Designing a minibinder for a PilZ domain-containing protein

The target is a PilZ domain-containing protein from Nitrospirota.

Target sequence: MMRPRQSRRFAVQLPAVYAVGNDRHGATILNLSAQGCAVTAERLPAAAAYVSLEVVLLNDMPPVAVELAAVRWVADHRCGLEFIRMAPAMSSRLKAFVDLLESTP

Starting binder: HNFRDELKDWSAEELEQNFRRAQLLYRYHQGTKKRMLEEFKRLFKSGKRDRRELEREYERKLREFRNQFANLRQQMEITQELLREH

Predicted structure:
Amino acid sequence: MMRPRQSRRFAVQLPAVYAVGNDRHGATILNLSAQGCAVTAERLPAAAAYVSLEVVLLNDMPPVAVELAAVRWVADHRCGLEFIRMAPAMSSRLKAFVDLLESTP
Amino acid sequence: HNFRDELKDWSAEELEQNFRRAQLLYRYHQGTKKRMLEEFKRLFKSGKRDRRELEREYERKLREFRNQFANLRQQMEITQELLREH
């Protein structure tokens, strides 16, 4: 029997900044997983675009950087991002944060 | 508004867990804020840094914590409202 696929997304409100080239934009993370997130922002990126993303997971730590994220969908004030490239240290910090959220009883 | 839409279709179990996650992060940041305040007290007392620069950094840090607590409080409030509707 195959184990059912589980989508582990966590509702959050985390500060973030995304960038397209030299253009940086404030955003708020609305949900987060190890593989991606949904964000809201006053200005959203174009669908099918690629961005960089910085997310503040914890206020006493520097932001986690996603070097490349794909914009998978855009709706009114939200968009979905898939994380494509992260340095291993940043990926480990994200996974630790997600694990902390998952382990909460 | 936008965060409420994120949660509107969640089960009661998922909402309860989301509330507990917000509580955990809130307590975490209470601790880190306390440490930050203690560090700035030492820095102000030491006189080693330019006071205006230190005051600006202090105010920036306070704003970051205030914003985080506001977000987490809102998360808890919205989650509780949705739970009452279940």

Every structure and outcome that follows is computed, and none comes from a laboratory measurement.

What does His29Asp do in the binder's second helix? Prediction: binding is reduced relative to the start. His29 lies against target Leu58 and Asn59 and hydrogen bonds to the Asn59 backbone, whereas aspartate only grazes Leu58. Binder Tyr28 also loses its hold on target Asp60, perhaps because the new negative charge repels that acidic residue.

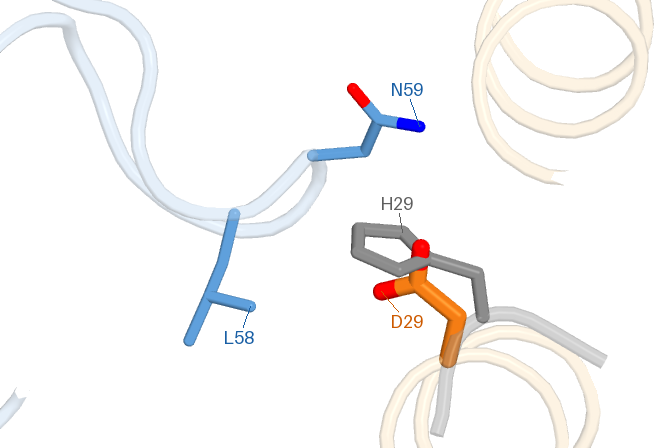
His29Asp beside target Leu58 and Asn59, with the old side chain gray, the new one orange and target residues blue. Dashes in these pictures mark polar contacts in a single prediction; only those that persist from model to model count as bonds in the text.

How does Phe3Glu, in the binder's first helix, compare? Prediction: it scores far below the start. The phenylalanine ring rests on target Ala11, Val12 and Gln13, and with glutamate the binder cannot be placed reliably. A flexible, charged side chain is probably a poor substitute for a flat ring on this loop.

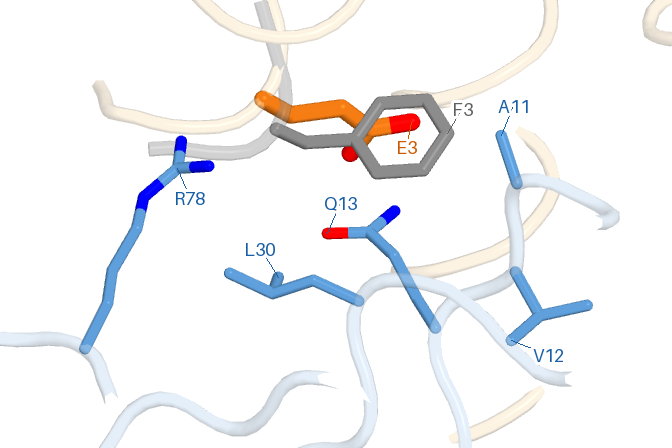
Phe3Glu overlaid on the earlier pose, with target Ala11, Val12 and Gln13.

What if the binder takes Phe3Trp + Arg21Lys, in its first and second helices? Prediction: binding is greatly reduced. No trustworthy complex emerges. In the start, Arg21 touches target Phe10, Leu101 and Thr104 and hydrogen bonds to the Leu101 backbone. Lysine may not reproduce that fit, or tryptophan may be too large for the site of Phe3; the pair cannot tell us which.

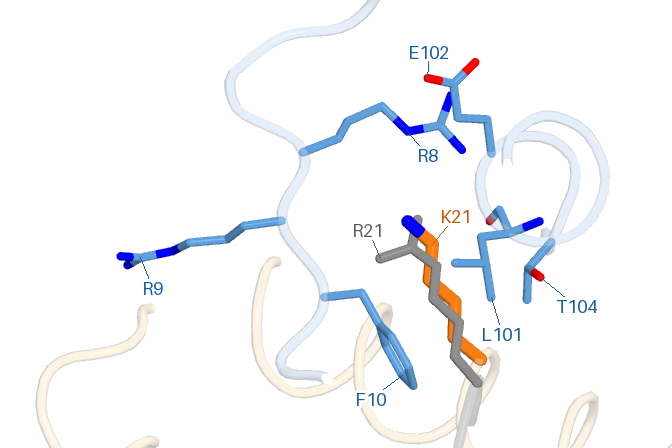
Arg21Lys with target residues including Phe10, Leu101 and Thr104.

And Phe3Val on its own? Prediction: this design falls far below the start. Its position on the target is uncertain. Valine is hydrophobic but short and branched, which suggests that covering target Ala11 to Gln13 takes reach and shape as well as a nonpolar surface.

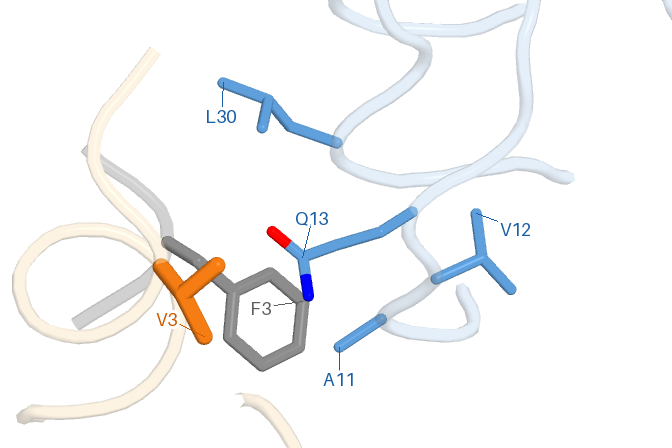
Phe3Val overlaid on the earlier pose, with target Ala11, Val12, Gln13 and Leu30.

What about Phe3Tyr? Prediction: binding is greatly improved, and this becomes the best design so far. Tyrosine covers the same three target residues, and binder Gln75 now leans on target Gln13, although links to target Thr40, Arg9 and Phe97 are lost or loosened. Keeping the six-membered ring plausibly preserves the fit, but the contacts do not explain why adding a hydroxyl helps so much.

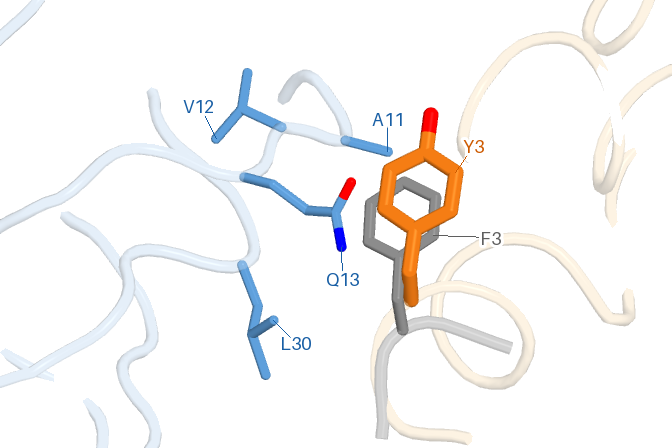
Phe3Tyr with target Ala11, Val12, Gln13 and Leu30.

With Tyr3 carried forward, what follows from Glu14Leu in the second helix? Prediction: the design scores far below the best design so far. Binder Glu14 has no lasting contact with the target, yet the variant finds no dependable placement. The contacts offer no explanation, though trading a charge for a greasy side chain might disturb the binder itself.

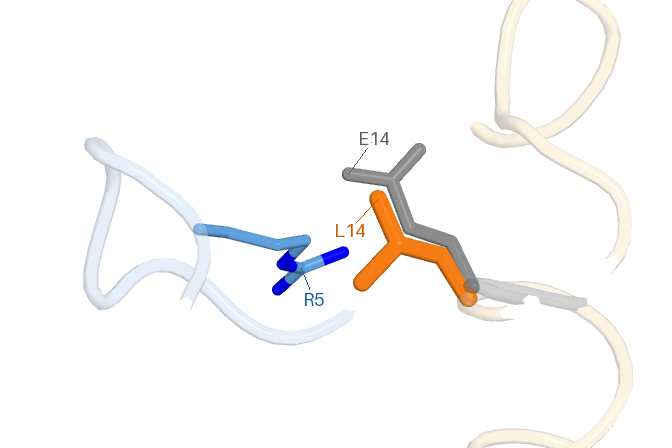
Glu14Leu overlaid on the earlier pose, with target Arg5.

How does Leu25Tyr + Phe65Val fare, across the second and third helices? Prediction: binding is sharply reduced. Beforehand, binder Leu25 brushes target Leu58, Phe97, Leu100 and Leu101, while binder Phe65 lies against target Asn59. Afterward, the docking is unreliable. Tyrosine may crowd the hydrophobic patch, valine may leave Asn59 uncovered, or both.

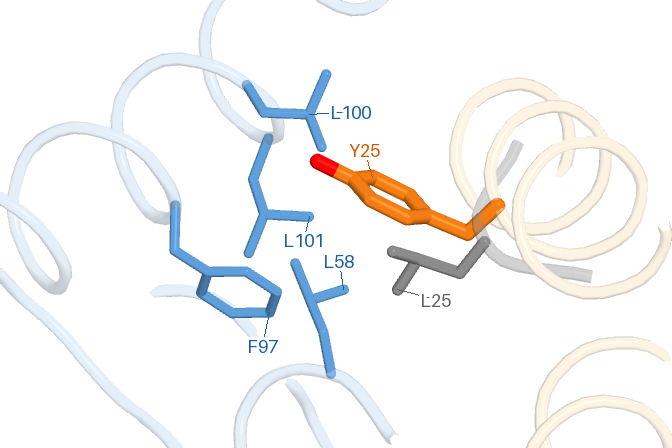
Leu25Tyr overlaid on the earlier pose, with target Leu58, Phe97, Leu100 and Leu101.

What happens with Leu7Tyr in the first helix? Prediction: a large drop in binding. Leucine sits against target Ala11, and the tyrosine variant has no clear position on the target. One reading is that a long, rigid ring lacks room where binder Tyr3 and Trp10 already gather around the same alanine.

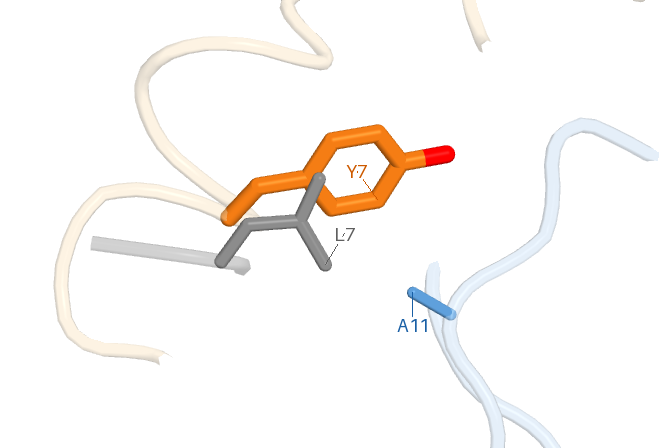
Leu7Tyr overlaid on the earlier pose, with target Ala11.

Where does Lys61Tyr, in the third helix, land? Prediction: far below the best design so far. Lysine only skims target Asn59, and the variant yields no credible complex. So light a contact hardly accounts for the loss, though the lysine's charge or flexibility may matter near target Asp60.

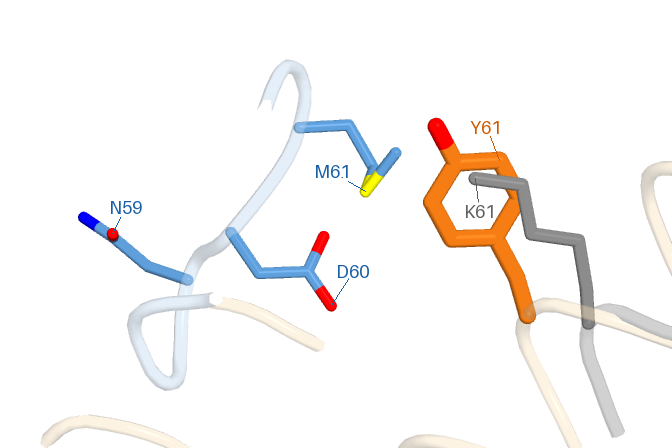
Lys61Tyr with target Asn59, Asp60 and Met61.

What does Gln68Thr do on the same helix? Prediction: binding is improved, so Thr68 joins Tyr3 in the best design so far. Glutamine simply rests against target Asn59, while threonine keeps that contact and adds a hydrogen bond. Its short side chain seems to hold a hydroxyl at a useful distance. The gain comes even though binder Leu7 slips off target Ala11.

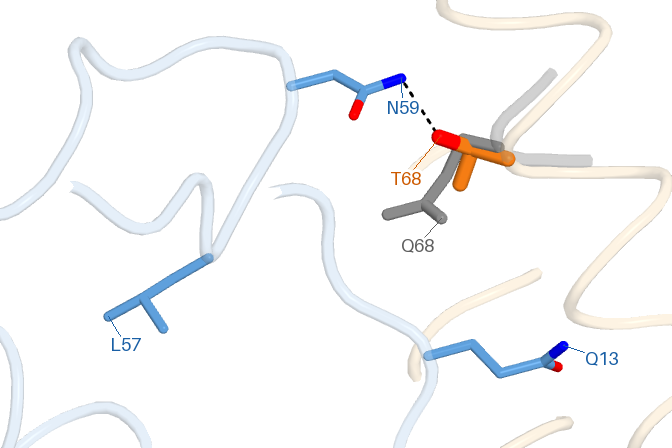
Gln68Thr with target Gln13, Leu57 and Asn59.

What comes of Asn2Pro at the beginning of the first helix? Prediction: binding is essentially unchanged, and Asn2 stays. Either residue touches target Leu30 and hydrogen bonds through its own backbone to target Arg78, which may be why the side chain matters little. Elsewhere, binder Leu7 regains its contact, while binder Arg21 and Gln75 lose hydrogen bonds.

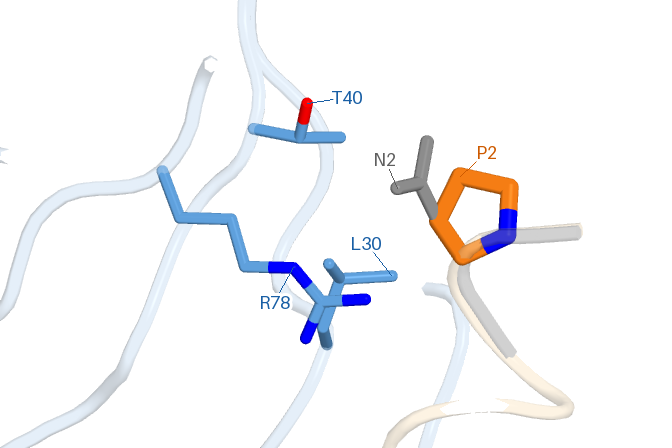
Asn2Pro with target Leu30, Thr40 and Arg78.

How about Trp10Ser, in the loop after the first helix? Prediction: it scores far below the best design so far. Tryptophan lies against target Ala11, whereas serine makes no consistent contact. The binder shifts, and its Gln75 loses a hydrogen bond to target Gln13. The large ring probably helps to seat the binder.

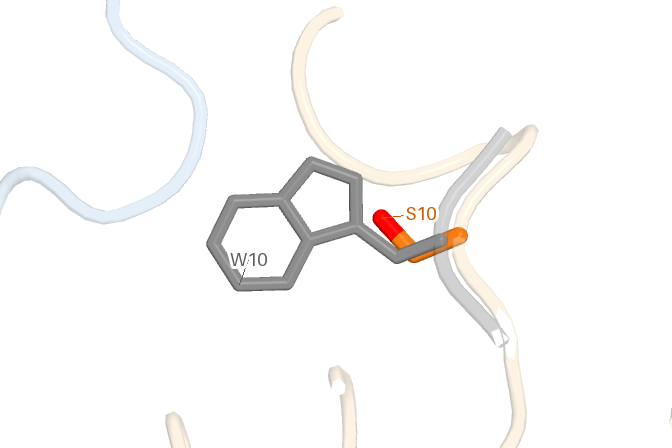
Trp10Ser with the old binder overlaid on the new pose and no target residue near enough to draw.

What is the effect of Gln75Tyr in the third helix? Prediction: binding is much reduced. Glutamine both touches and hydrogen bonds to target Gln13, and with tyrosine no convincing arrangement appears. Bulk is a likelier cause than the missing bond, since the Asn2Pro design loses that bond without evident cost.

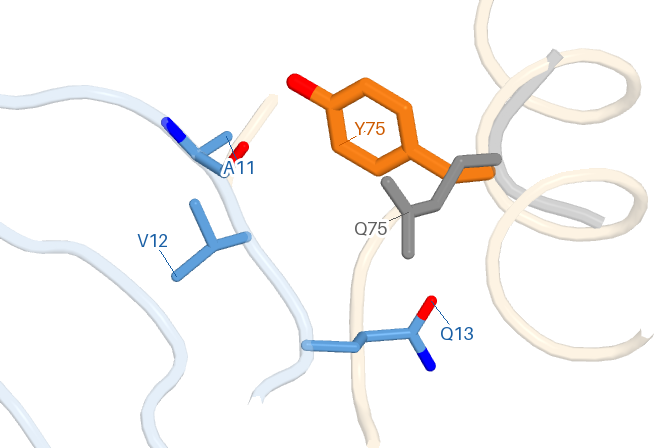
Gln75Tyr overlaid on the earlier pose, with target Ala11, Val12 and Gln13.

What if the loop and second helix change together, as Trp10Met + His29Tyr? Prediction: the pair ranks far below the best design so far. Methionine scarcely reaches target Ala11. Tyr29 stays against target Leu58, but its hydrogen bond goes to the backbone of target Leu57 instead of Asn59, and binder Tyr28 leaves target Asp60. New contacts, including ones with target Phe97 and Leu100, do not compensate. Either substitution could be responsible.

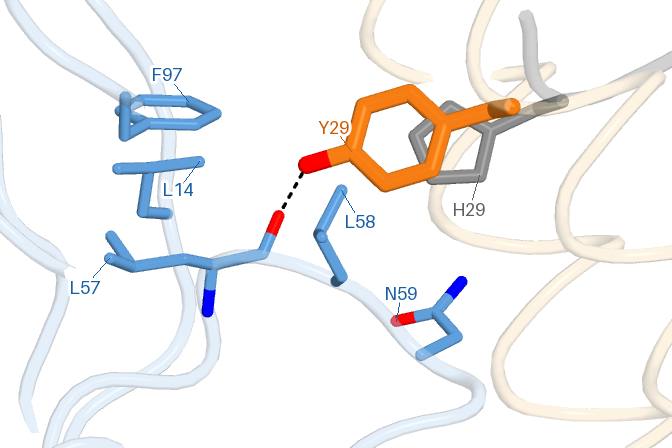
His29Tyr with target residues including Leu57, Leu58 and Asn59.

And if the third helix takes Phe65Tyr + Asn71Ser? Prediction: the pair scores above the best design so far, and both substitutions are carried forward. Tyr65 keeps the ring against target Asn59, and Ser71 turns a simple touch on target Gln13 into a hydrogen bond. Binder Lys61 now bonds to the Asn59 backbone and binder Leu7 returns to target Ala11, while binder Gln75 loses its bond to Gln13. Better polar pairing may explain the gain, but neither substitution is tested alone.

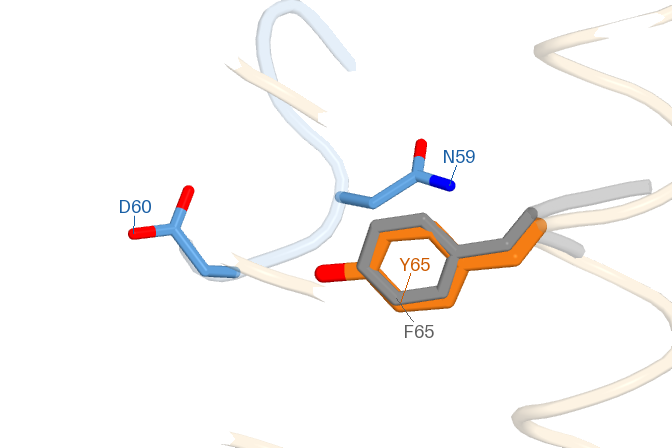
Phe65Tyr with target Asn59 and Asp60.

What does Thr32Ser bring to the second helix? Prediction: binding stays about level, so Thr32 is retained. Both residues lie against target Asp60, suggesting that threonine's methyl group is dispensable. A new salt bridge from binder Arg35 to Asp60 brings no clear benefit.

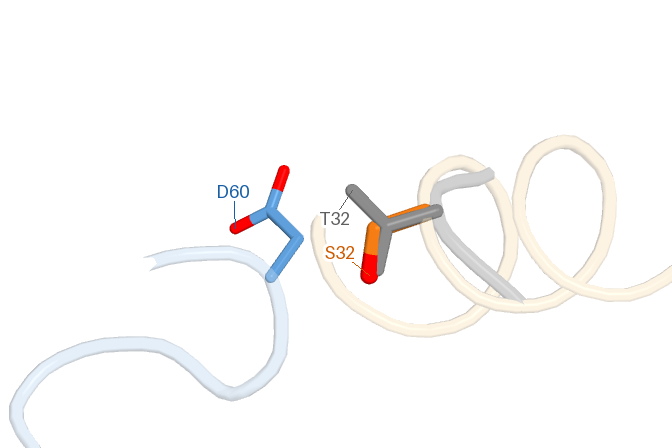
Thr32Ser with target Asp60.

How does Asn2Pro behave now that Tyr65 and Ser71 are present? Prediction: binding is again about unchanged, and proline is not kept. The contact with target Leu30 and the backbone bond to target Arg78 both persist. Proline is often tolerated at the beginning of a helix, which fits both results.

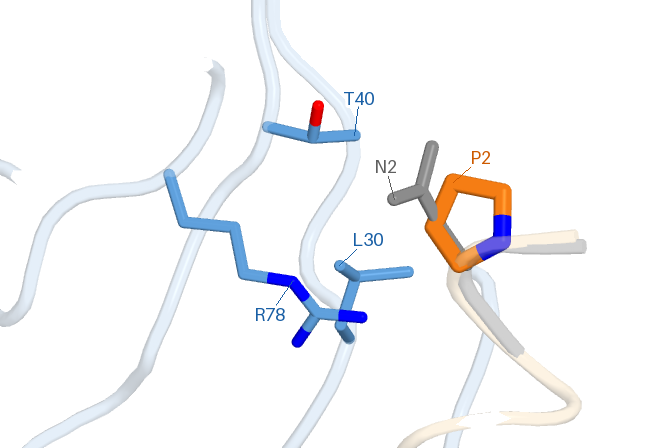
Asn2Pro in this design, with target Leu30, Thr40 and Arg78.

What results from Gln74Thr in the third helix? Prediction: it scores roughly even with the best design so far, and Gln74 remains. Glutamine hydrogen bonds to target Gln13, while the shorter threonine has no regular target partner. That bond may be expendable because binder Tyr3, Ser71 and Gln75 also engage Gln13.

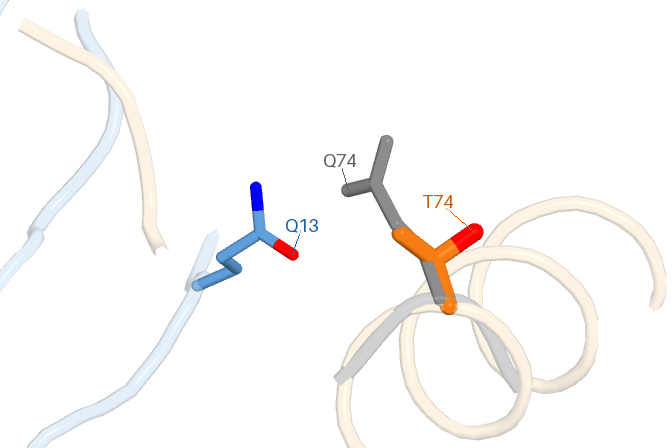
Gln74Thr with target Gln13.

The best design overall is Phe3Tyr + Phe65Tyr + Gln68Thr + Asn71Ser, with a confidently modelled interface and predicted binding far above that of the start.

Its sequence: HNYRDELKDWSAEELEQNFRRAQLLYRYHQGTKKRMLEEFKRLFKSGKRDRRELEREYERKLREYRNTFASLRQQMEITQELLREH

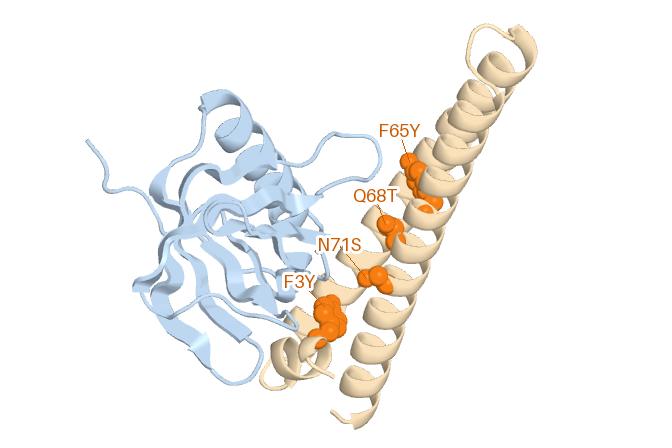
The whole final complex, with the target pale blue, the binder pale orange and side chains that differ from the start as orange spheres.

So what does this target want from a binder? At the target loop from Ala11 to Gln13, the predictions favor tyrosine at binder position 3, supported by Leu7, Trp10 and Gln75. Along target Leu58 to Asp60, they favor binder Tyr28, His29 and Lys61, with a short hydrogen-bonding threonine at 68. Binder Tyr65 and Ser71 are favored as a pair. Binder Glu6 pairs with target Arg78, while binder Arg21, Leu24 and Leu25 cover the target's hydrophobic Phe97, Leu100 and Leu101.

Binder positions 2, 32 and 74 tolerate the substitutions tried. The predictions argue against a small or acidic residue at 3, aspartate at 29, serine at 10, leucine at 14 and tyrosine at 7, 61 or 75. Overall, they favor keeping the existing rings and placing hydroxyl groups near target Gln13 and Asn59.